The target is a plasmid stabilization system protein from Cyanophyceae.

Target sequence: MYSIRLLAAVYDERKVLPGNVRQRMKNLIESLAQAPRPHNSIELNLEGVDIDWEIRRIRLGGWRVIYAIDEEFQQVAVLGIRKRPPYDYEDISDLLANLE

Starting binder sequence: MSEEERRAALEDARLKSMANRLFRLIDEIEASPNASPARRREARELLDEYLRFARARGAIHDAKDWDQ

The two are predicted to dock like this:
């Protein structure tokens, strides 16, 4: 069982999540305690020679959870919940694409 | 504003700056599979600094606090 910690940035970021995304994100984060490397996670290559932390990313809708695993102490630190770079669907290009 | 409040605001601003820089670097690395080793090392060093600083400031919360 891994302990789950949230950095302060996550605490603020959770407030702007849509309600259904917020709950799904909560459930996802809690599940990392049992299995911190789910099949839909990707390890981020931030390799140095002396690495204490394994960094992974999971996508949930248009959002990403980025977290660090400390295997020695069996801890997961959630580093942030970040939206992908903005896609603005409100311009004329998106409208024309939908019309075909 | 007390000296303690001023110091806390500066520390909070530092944490936010580190987080923004870190996630910008991560975005660059994910957008470019051939990101240089120097860029990847920069991101790792910033991550280590961010976690160390956040831990020292008590800016790490138990996941049970999510609903608060």
């Amino acid at each position: 069982m891994y302990s789950i910690r949230l950095l302060a940035a996550v605490y603020d970021e959770r407030k702007v999540l849509p309600g259904n995304v917020r709950q799904r994100m909560k459930n996802l984060i809690e599940s990392l305690a049992q299995a911190p490397r789910p099949h839909n996670s990707i390890e981020l290559n931030l390799e140095g020679v002396d690495i204490d932390w394994e960094i992974r990313r999971i996508r949930l809708g248009g959002w990403r959870v980025i977290y660090a695993i400390d295997e020695e102490f069996q801890q997961v630190a959630v580093l942030g919940i970040r939206k992908r770079p903005p896609y603005d669907y409100e311009d004329i290009s998106d409208l024309l694409a939908n019309l075909e | 504003m007390s000296e303690e409040e001023r110091r806390a605001a500066l520390e909070d601003a530092r944490l936010k700056s580190m987080a923004n820089r870190l996630f910008r670097l991560i975005d660059e690395i994910e957008a470019s599979p051939n990101a240089s080793p120097a860029r990847r090392r920069e991101a790792r060093e910033l991550l280590d600094e961010y976690l160390r600083f956040a831990r020292a400031r008590g800016a790490i919360h138990d996941a049970k606090d999510w609903d608060q």

All structures and binding effects described here were computed, and none was measured.

## Variant 1

The binder received F23->M + E30->D + D65->V. In its first helix, F23 had rested on the target's I66, L79, G80 and R82, and E30 had formed salt bridges with the target's R57 and R64. Near its C-terminus, D65 had only grazed the target's Y11 and R14.

Predicted affinity rose, and all three mutations were kept. M23 retained most of the ring's contacts, D30 kept both bridges, and V65 settled against Y11. The binder's D27 also gained a bridge to R82. Any of these could have contributed.

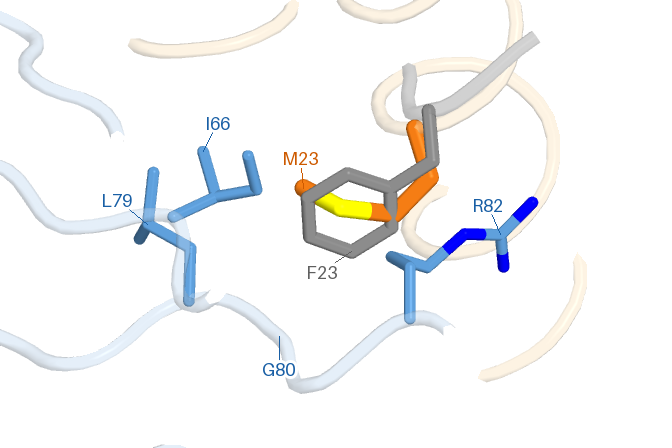
F23->M beside the target's I66, L79, G80 and R82, with the old side chain gray, the new one orange and target residues blue. Here and below, any dashes link polar atoms that lie close in one sampled model; only those that persist from model to model count as bonds in the text.

## Variant 2

In A19->S + H61->Y, the alanine had made no lasting contact. H61, in the binder's short strand, had touched the target's A8 and paired backbone to backbone with its L6.

The pair was expected to help and was carried forward. Y61 preserved those contacts and reached the target's Y11, while S19 only brushed the surface. The added aromatic contact is a plausible, though unisolated, cause.

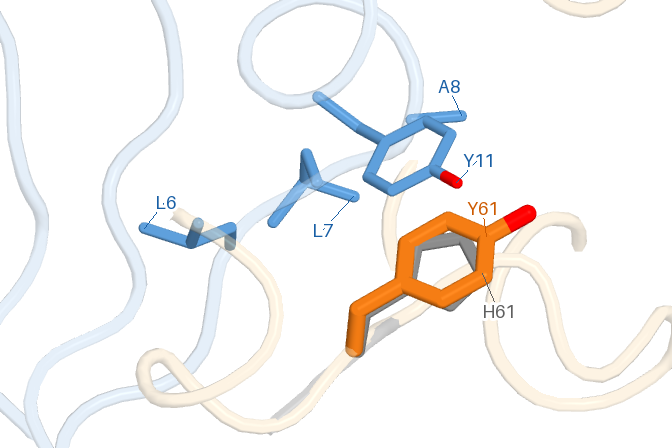
H61->Y with the target's L6, L7, A8 and Y11.

## Variant 3

I60->V + Y61->E + D62->N rewrote the binder's strand. I60 had lain against the target's R5 and L7, Y61 had engaged L6, A8 and Y11, and D62 had bridged to R5.

Predicted affinity fell sharply. V60 held its place, but the bridge disappeared, along with backbone hydrogen bonds to the target's I4, L6 and A8. The strand pairing seems to have come undone, perhaps partly because glutamate and asparagine favor strands less than tyrosine does.

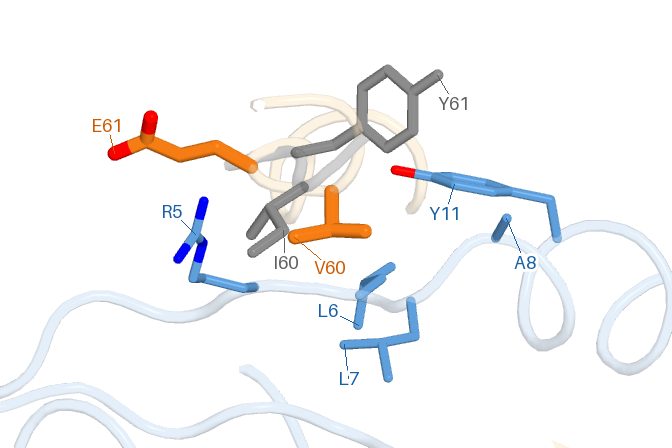
I60->V and Y61->E near the target's R5, L6, L7, A8 and Y11.

## Variant 4

A43->N + D48->E altered the binder's second helix, where A43 had touched the target's L46 and D48 had no regular partner.

This was expected to hurt badly. N43 still met L46, and E48 skimmed the target's I51. A polar amide may sit poorly against leucine, but the contacts hardly explain so large a drop.

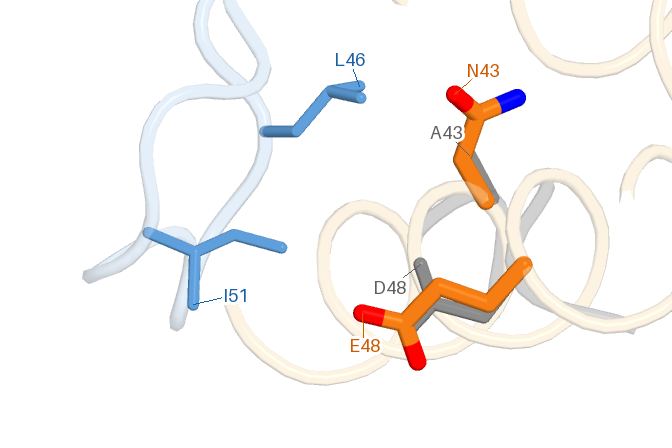
A43->N and D48->E with the target's L46 and I51.

## Variant 5

A63->M + W66->D + D67->A changed the binder's short third helix. A63 had contacted the target's I4 and L6, and D67 had bridged to its K26. W66 had filled a pocket formed by the target's L6, R14, L17, R22, M25, K26, I29 and I81.

Predicted affinity fell. M63 reached additional residues, but D66 and A67 lost hold of the target, as did the binder's V65. A small, charged aspartate is probably a poor replacement for an indole among hydrophobic side chains.

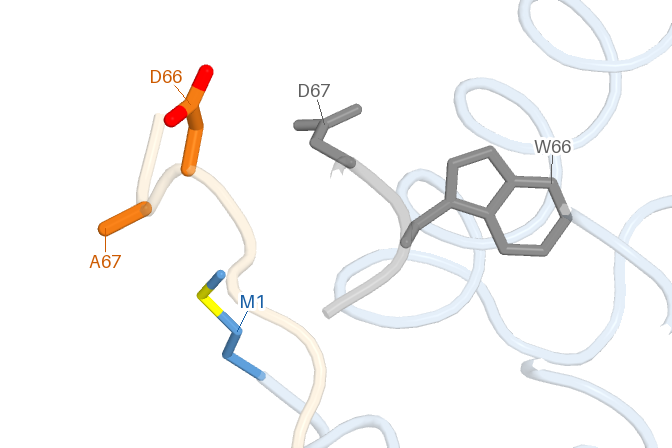
W66->D and D67->A, with the old binder superimposed on the new pose and the target's M1 drawn.

## Variant 6

The mutations were S19->N + D30->Q + L47->A. S19 had been marginal, D30 had bridged to the target's R57 and R64, and L47 had leaned on its I55 and L79.

The combination was expected to hurt. Although N19 gained a hydrogen bond to the L79 backbone, Q30 could form no salt bridge and A47 scarcely reached I55. Lost charge pairing, lost hydrophobic bulk or both could be responsible.

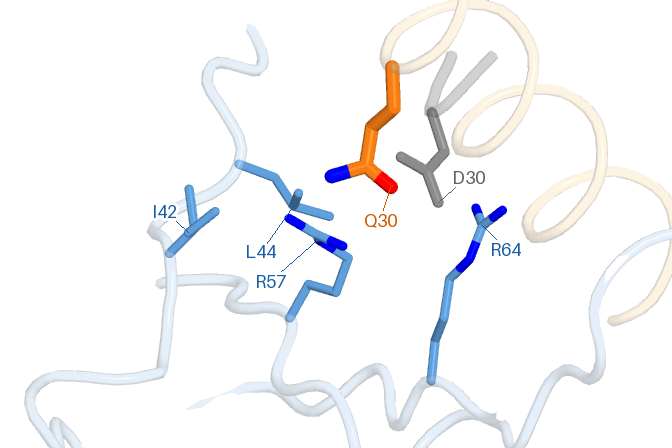
D30->Q among the target's I42, L44, R57 and R64.

## Variant 7

A63->V + W66->Y + Q68->K replaced the alanine beside the target's I4 and L6, the pocket tryptophan, and a terminal glutamine whose backbone bonded to the target's R14.

Predicted affinity was about unchanged, and the mutations were not kept. Y66 occupied much of the pocket and hydrogen-bonded to the target's R22 backbone, possibly offsetting lost contact with L17, M25 and I81. V63 no longer touched L6, and K68 only grazed R14.

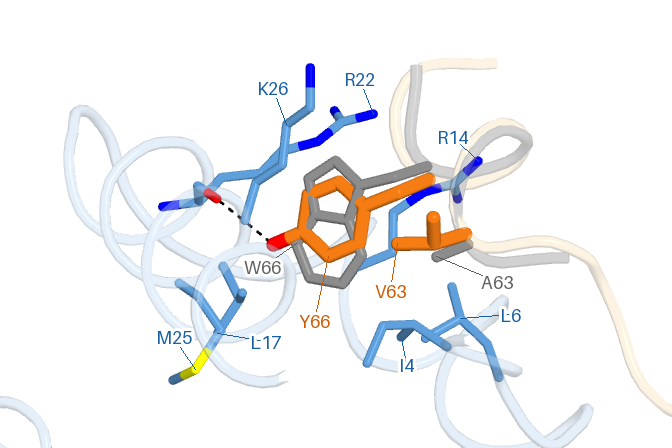
W66->Y and A63->V with the target's I4, L6, R14, L17, R22, M25 and K26.

## Variant 8

D30->M + A43->L + L47->A replaced the acid between the target's R57 and R64, the alanine against its L46, and the leucine on its I55 and L79.

Predicted affinity dropped. L43 still touched L46, but M30 made no bridges, A47 made little contact, and the binder's D27 lost its bridge to R82. As in variant 6, the acid and the leucine went together, so their effects cannot be separated.

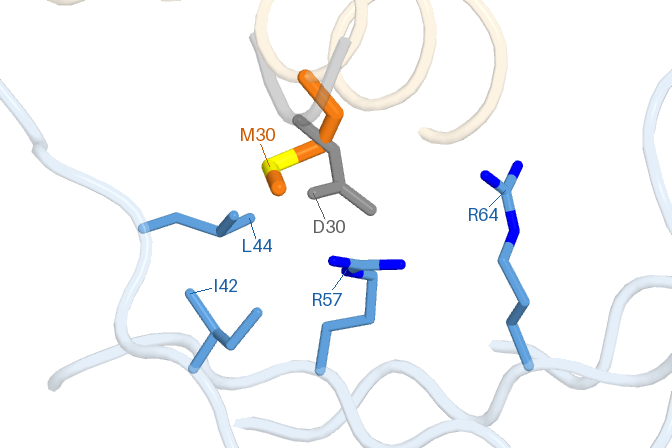
D30->M among the target's I42, L44, R57 and R64.

## Variant 9

M23->F + I26->F + D30->K all lay in the binder's first helix. M23 had contacted the target's I66, L79 and R82, I26 had touched I66, and D30 had paired with R57 and R64.

Predicted affinity held roughly level, so the best design so far stood. F26 spread across the target's L44, I55, I66 and L79, and F23 added G80. K30 sat close to the like-charged R57 but found a bridge to the target's D88. These gains may have balanced the lost bridges, suggesting that an acid at position 30 is not indispensable.

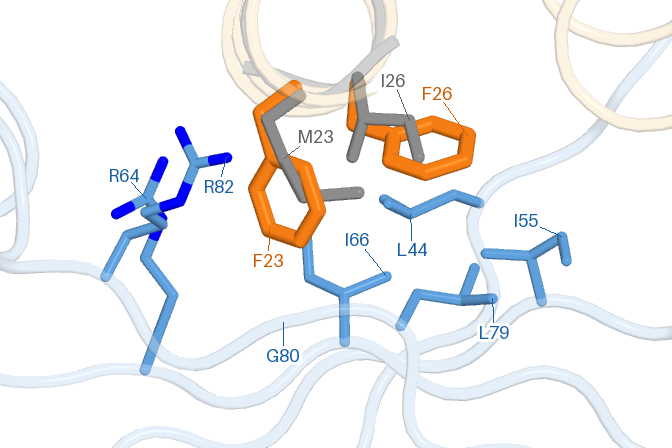
M23->F and I26->F against the target's L44, I55, R64, I66, L79, G80 and R82.

## Variant 10

In E4->K + A35->V + A63->M, the first two binder residues had no consistent target contact, while A63 had touched the target's I4 and L6.

The set was expected to help and became the best design so far. K4 and V35 remained uninvolved. M63 lost the backbone bond to I4 but stretched across the target's L6, K26, I29 and E30. This added burial is the likeliest explanation, and suggests that the fall in variant 5 came from the methionine's companion mutations.

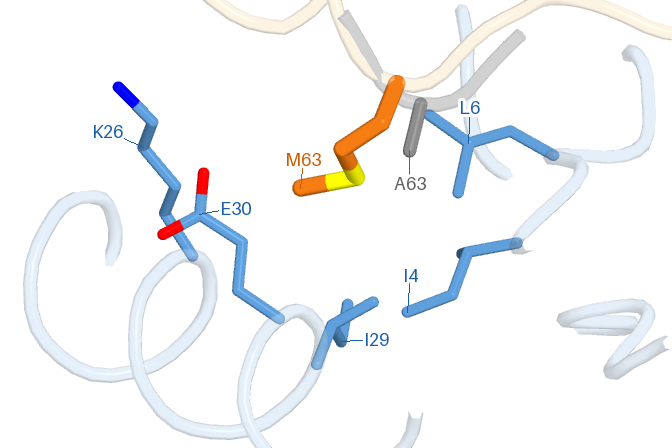
A63->M with the target's I4, L6, K26, I29 and E30.

## Variant 11

D62->W + V65->Q + W66->Q replaced the binder's bridge partner for the target's R5, the valine against its Y11, and the pocket tryptophan.

Predicted affinity fell steeply. W62 lay against the target's S3 and R5, but neither glutamine made lasting contact. As with aspartate, a polar side chain without a ring apparently could not anchor position 66.

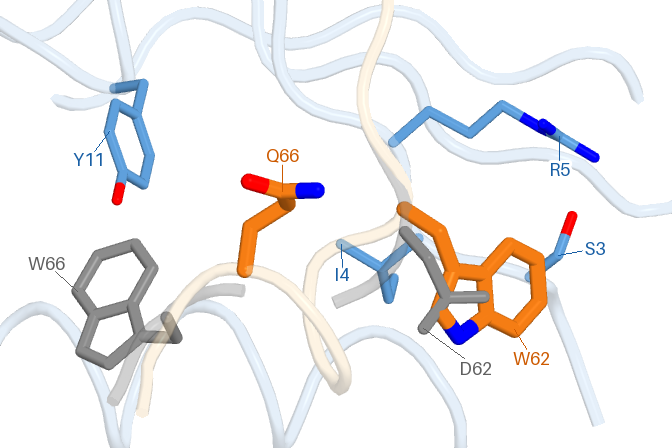
W66->Q and D62->W near the target's S3, I4, R5 and Y11, with the old binder overlaid on the new pose.

## Variant 12

Y61->H + V65->D + W66->F changed two binder residues touching the target's Y11, together with the pocket tryptophan.

These mutations were expected to hurt. H61 and D65 both still met Y11, though the binder's D62 lost its bridge to R5. F66 stayed in the pocket without reaching the target's L17 or I81. Unlike tryptophan and tyrosine, it has no side-chain hydrogen-bond donor for the R22 backbone, which may matter, although the two reversions could share the blame.

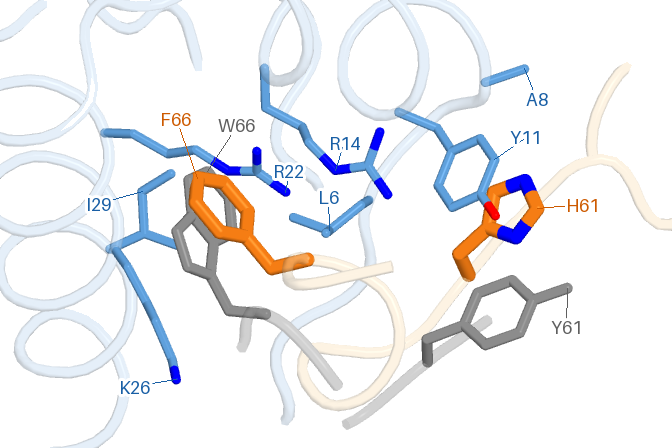
W66->F and Y61->H with the target's L6, A8, Y11, R14, R22, K26 and I29.

## Variant 13

In R44->G + D48->L + Y61->R, the binder's R44 had lain along the target's L46, E47, G48 and I51. D48 had grazed the target's W53, and Y61 had engaged L6, A8 and Y11.

Predicted affinity rose, and all three were carried forward. L48 gained a hydrophobic contact with the target's V49, while G44 made little contact. R61 kept only the backbone bond to L6, and the binder's M63 recovered its bond to I4. Removing the arginine may have let the target's loop settle against L48. The ring at position 61 appeared dispensable here.

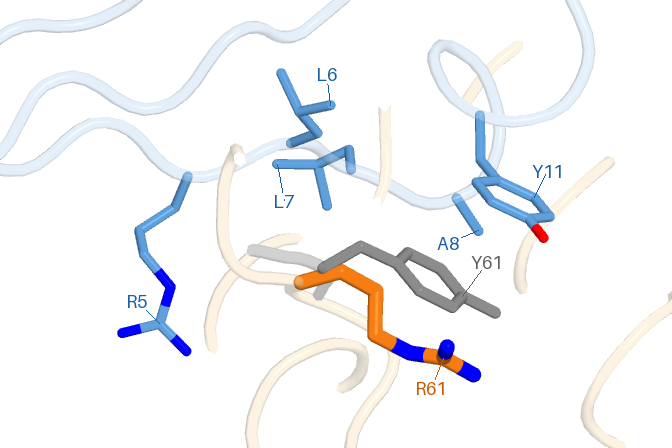
Y61->R beside the target's R5, L6, L7, A8 and Y11.

## Variant 14

M23->Y + L47->R + R61->Q replaced the methionine on the target's I66, L79 and R82, the leucine on its L46, I55 and L79, and the strand residue paired with its L6.

Predicted affinity plunged, and the binder could not be placed reliably. No contacts can therefore be interpreted, but forcing arginine's charge onto a hydrophobic patch is a reasonable suspect.

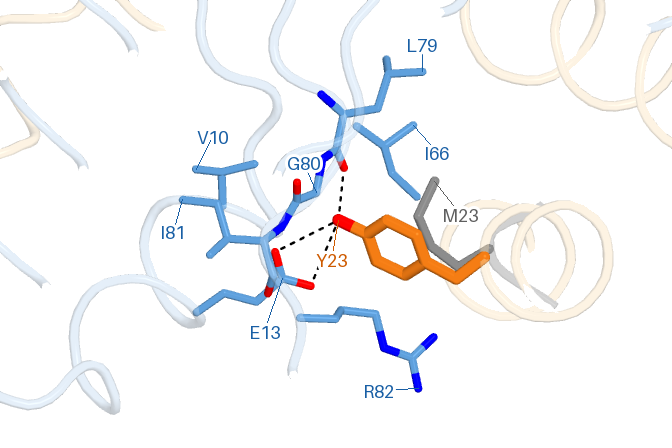
M23->Y with the target's V10, E13, I66, L79, G80, I81 and R82.

## Variant 15

With A43->P + L51->M + D62->L, the outgoing residues had touched the target's L46, its L7 and W53, and, faintly, its I4 and R5, respectively.

The changes were expected to hurt considerably. Each new residue still met the target, yet the binder lost its D27 bridge to R82, its D30 bridge to R64 and its L47 contact with L46. Proline, which cannot donate a backbone hydrogen bond, may have distorted the second helix.

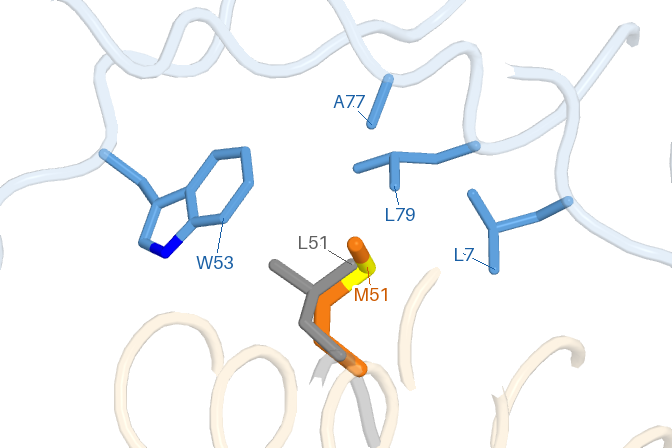
L51->M with the target's L7, W53, A77 and L79.

## Variant 16

In D27->V + R40->P + Q68->M, D27 had bridged to the target's R64 and R82. R40 had lain along the target's L46 and E47, hydrogen-bonding to the backbones of N45 and E47, and Q68 had bonded to R14.

Predicted affinity declined. V27 touched R64 but made no bridges, P40 kept only the E47 interactions, and M68 preserved the backbone bond. The lost charge pairs and looser hold on the loop probably account for it.

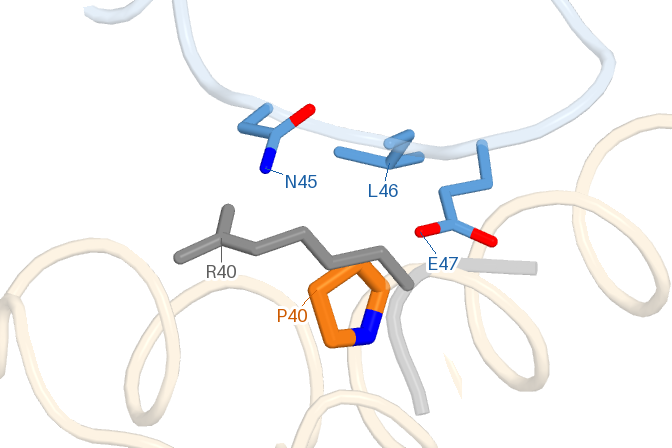
R40->P beside the target's N45, L46 and E47.

## Variant 17

The binder received R14->I + L48->D + I60->F. Its own R14 had no regular target contact, L48 had touched the target's V49, and I60 had rested on R5 and L7.

This variant was expected to hurt. I14 remained uninvolved, and D48 lost V49. F60 additionally reached the target's Q75, but the binder's A59 lost its backbone bond to A8, and L47 and L51 each lost a hydrophobic contact. The bulkier ring may have displaced its neighbors.

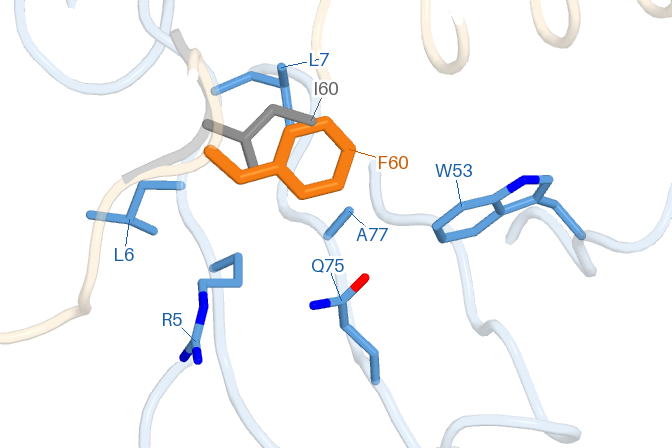
I60->F with the target's R5, L6, L7, W53, Q75 and A77.

## Variant 18

D27->H + R40->M + L48->H replaced the acid bridging the target's R64 and R82, the arginine holding its N45 to E47 stretch, and the leucine on its V49.

Predicted affinity fell a long way. H27 made a hydrogen bond to R64 but no salt bridge, M40 only skimmed the loop, and H48 had no lasting partner. The binder's I29, A43 and L47 all lost the target's L46, suggesting that the whole loop had been released.

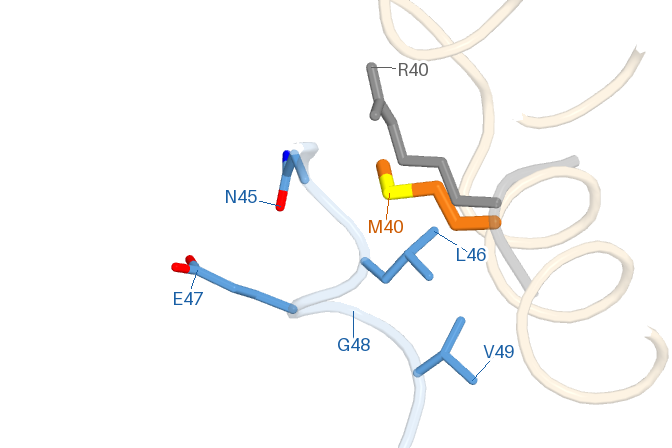
R40->M near the target's N45, L46, E47, G48 and V49.

## What the predictions favor

The best design overall was variant 13, which also carried mutations from variants 1, 2 and 10. Its predicted affinity was far above that of the starting binder, and its interface was modelled with confidence.

Final binder sequence: MSEKERRAALEDARLKSMSNRLMRLIDEIDASPNVSPARRREAGELLLEYLRFARARGAIRDMKVWDQ

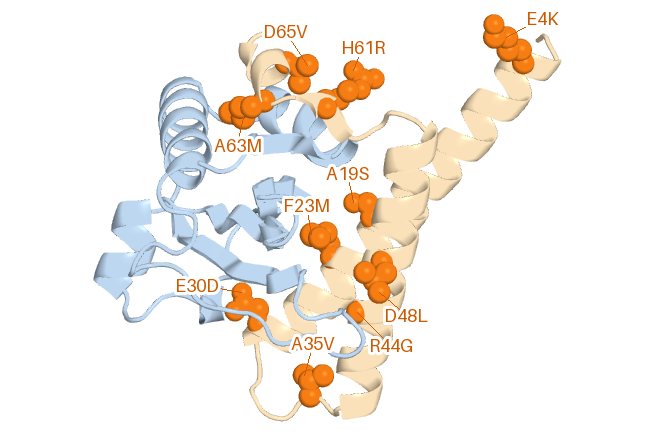
The final complex, with the target pale blue, the binder pale orange and side chains that differ from the start shown as orange spheres.

Although mutations were never tested singly, the predictions favor a large aromatic at binder position 66, tryptophan or possibly tyrosine, with methionine at 63 covering the target's L6, K26 and I29. They also favor an intact strand pairing with the target's I4, L6 and A8, where the backbone bonds seem more important than a ring at position 61.

On the binder's helices, they favor hydrophobic side chains at 23, 26, 47 and 51 against the target's L7, W53, I55, I66 and L79. Acids at 27 and 30 suit the target's R57, R64 and R82, though lysine at 30 was tolerated alongside two new phenylalanines. The target's N45 to V49 loop appears best held by arginine at 40, alanine at 43 and leucine at 48.

The predictions argue against aspartate or glutamine at 66, alanine or arginine at 47, proline at 40 or 43, and mutations that loosen the strand pairing or release the target's L46.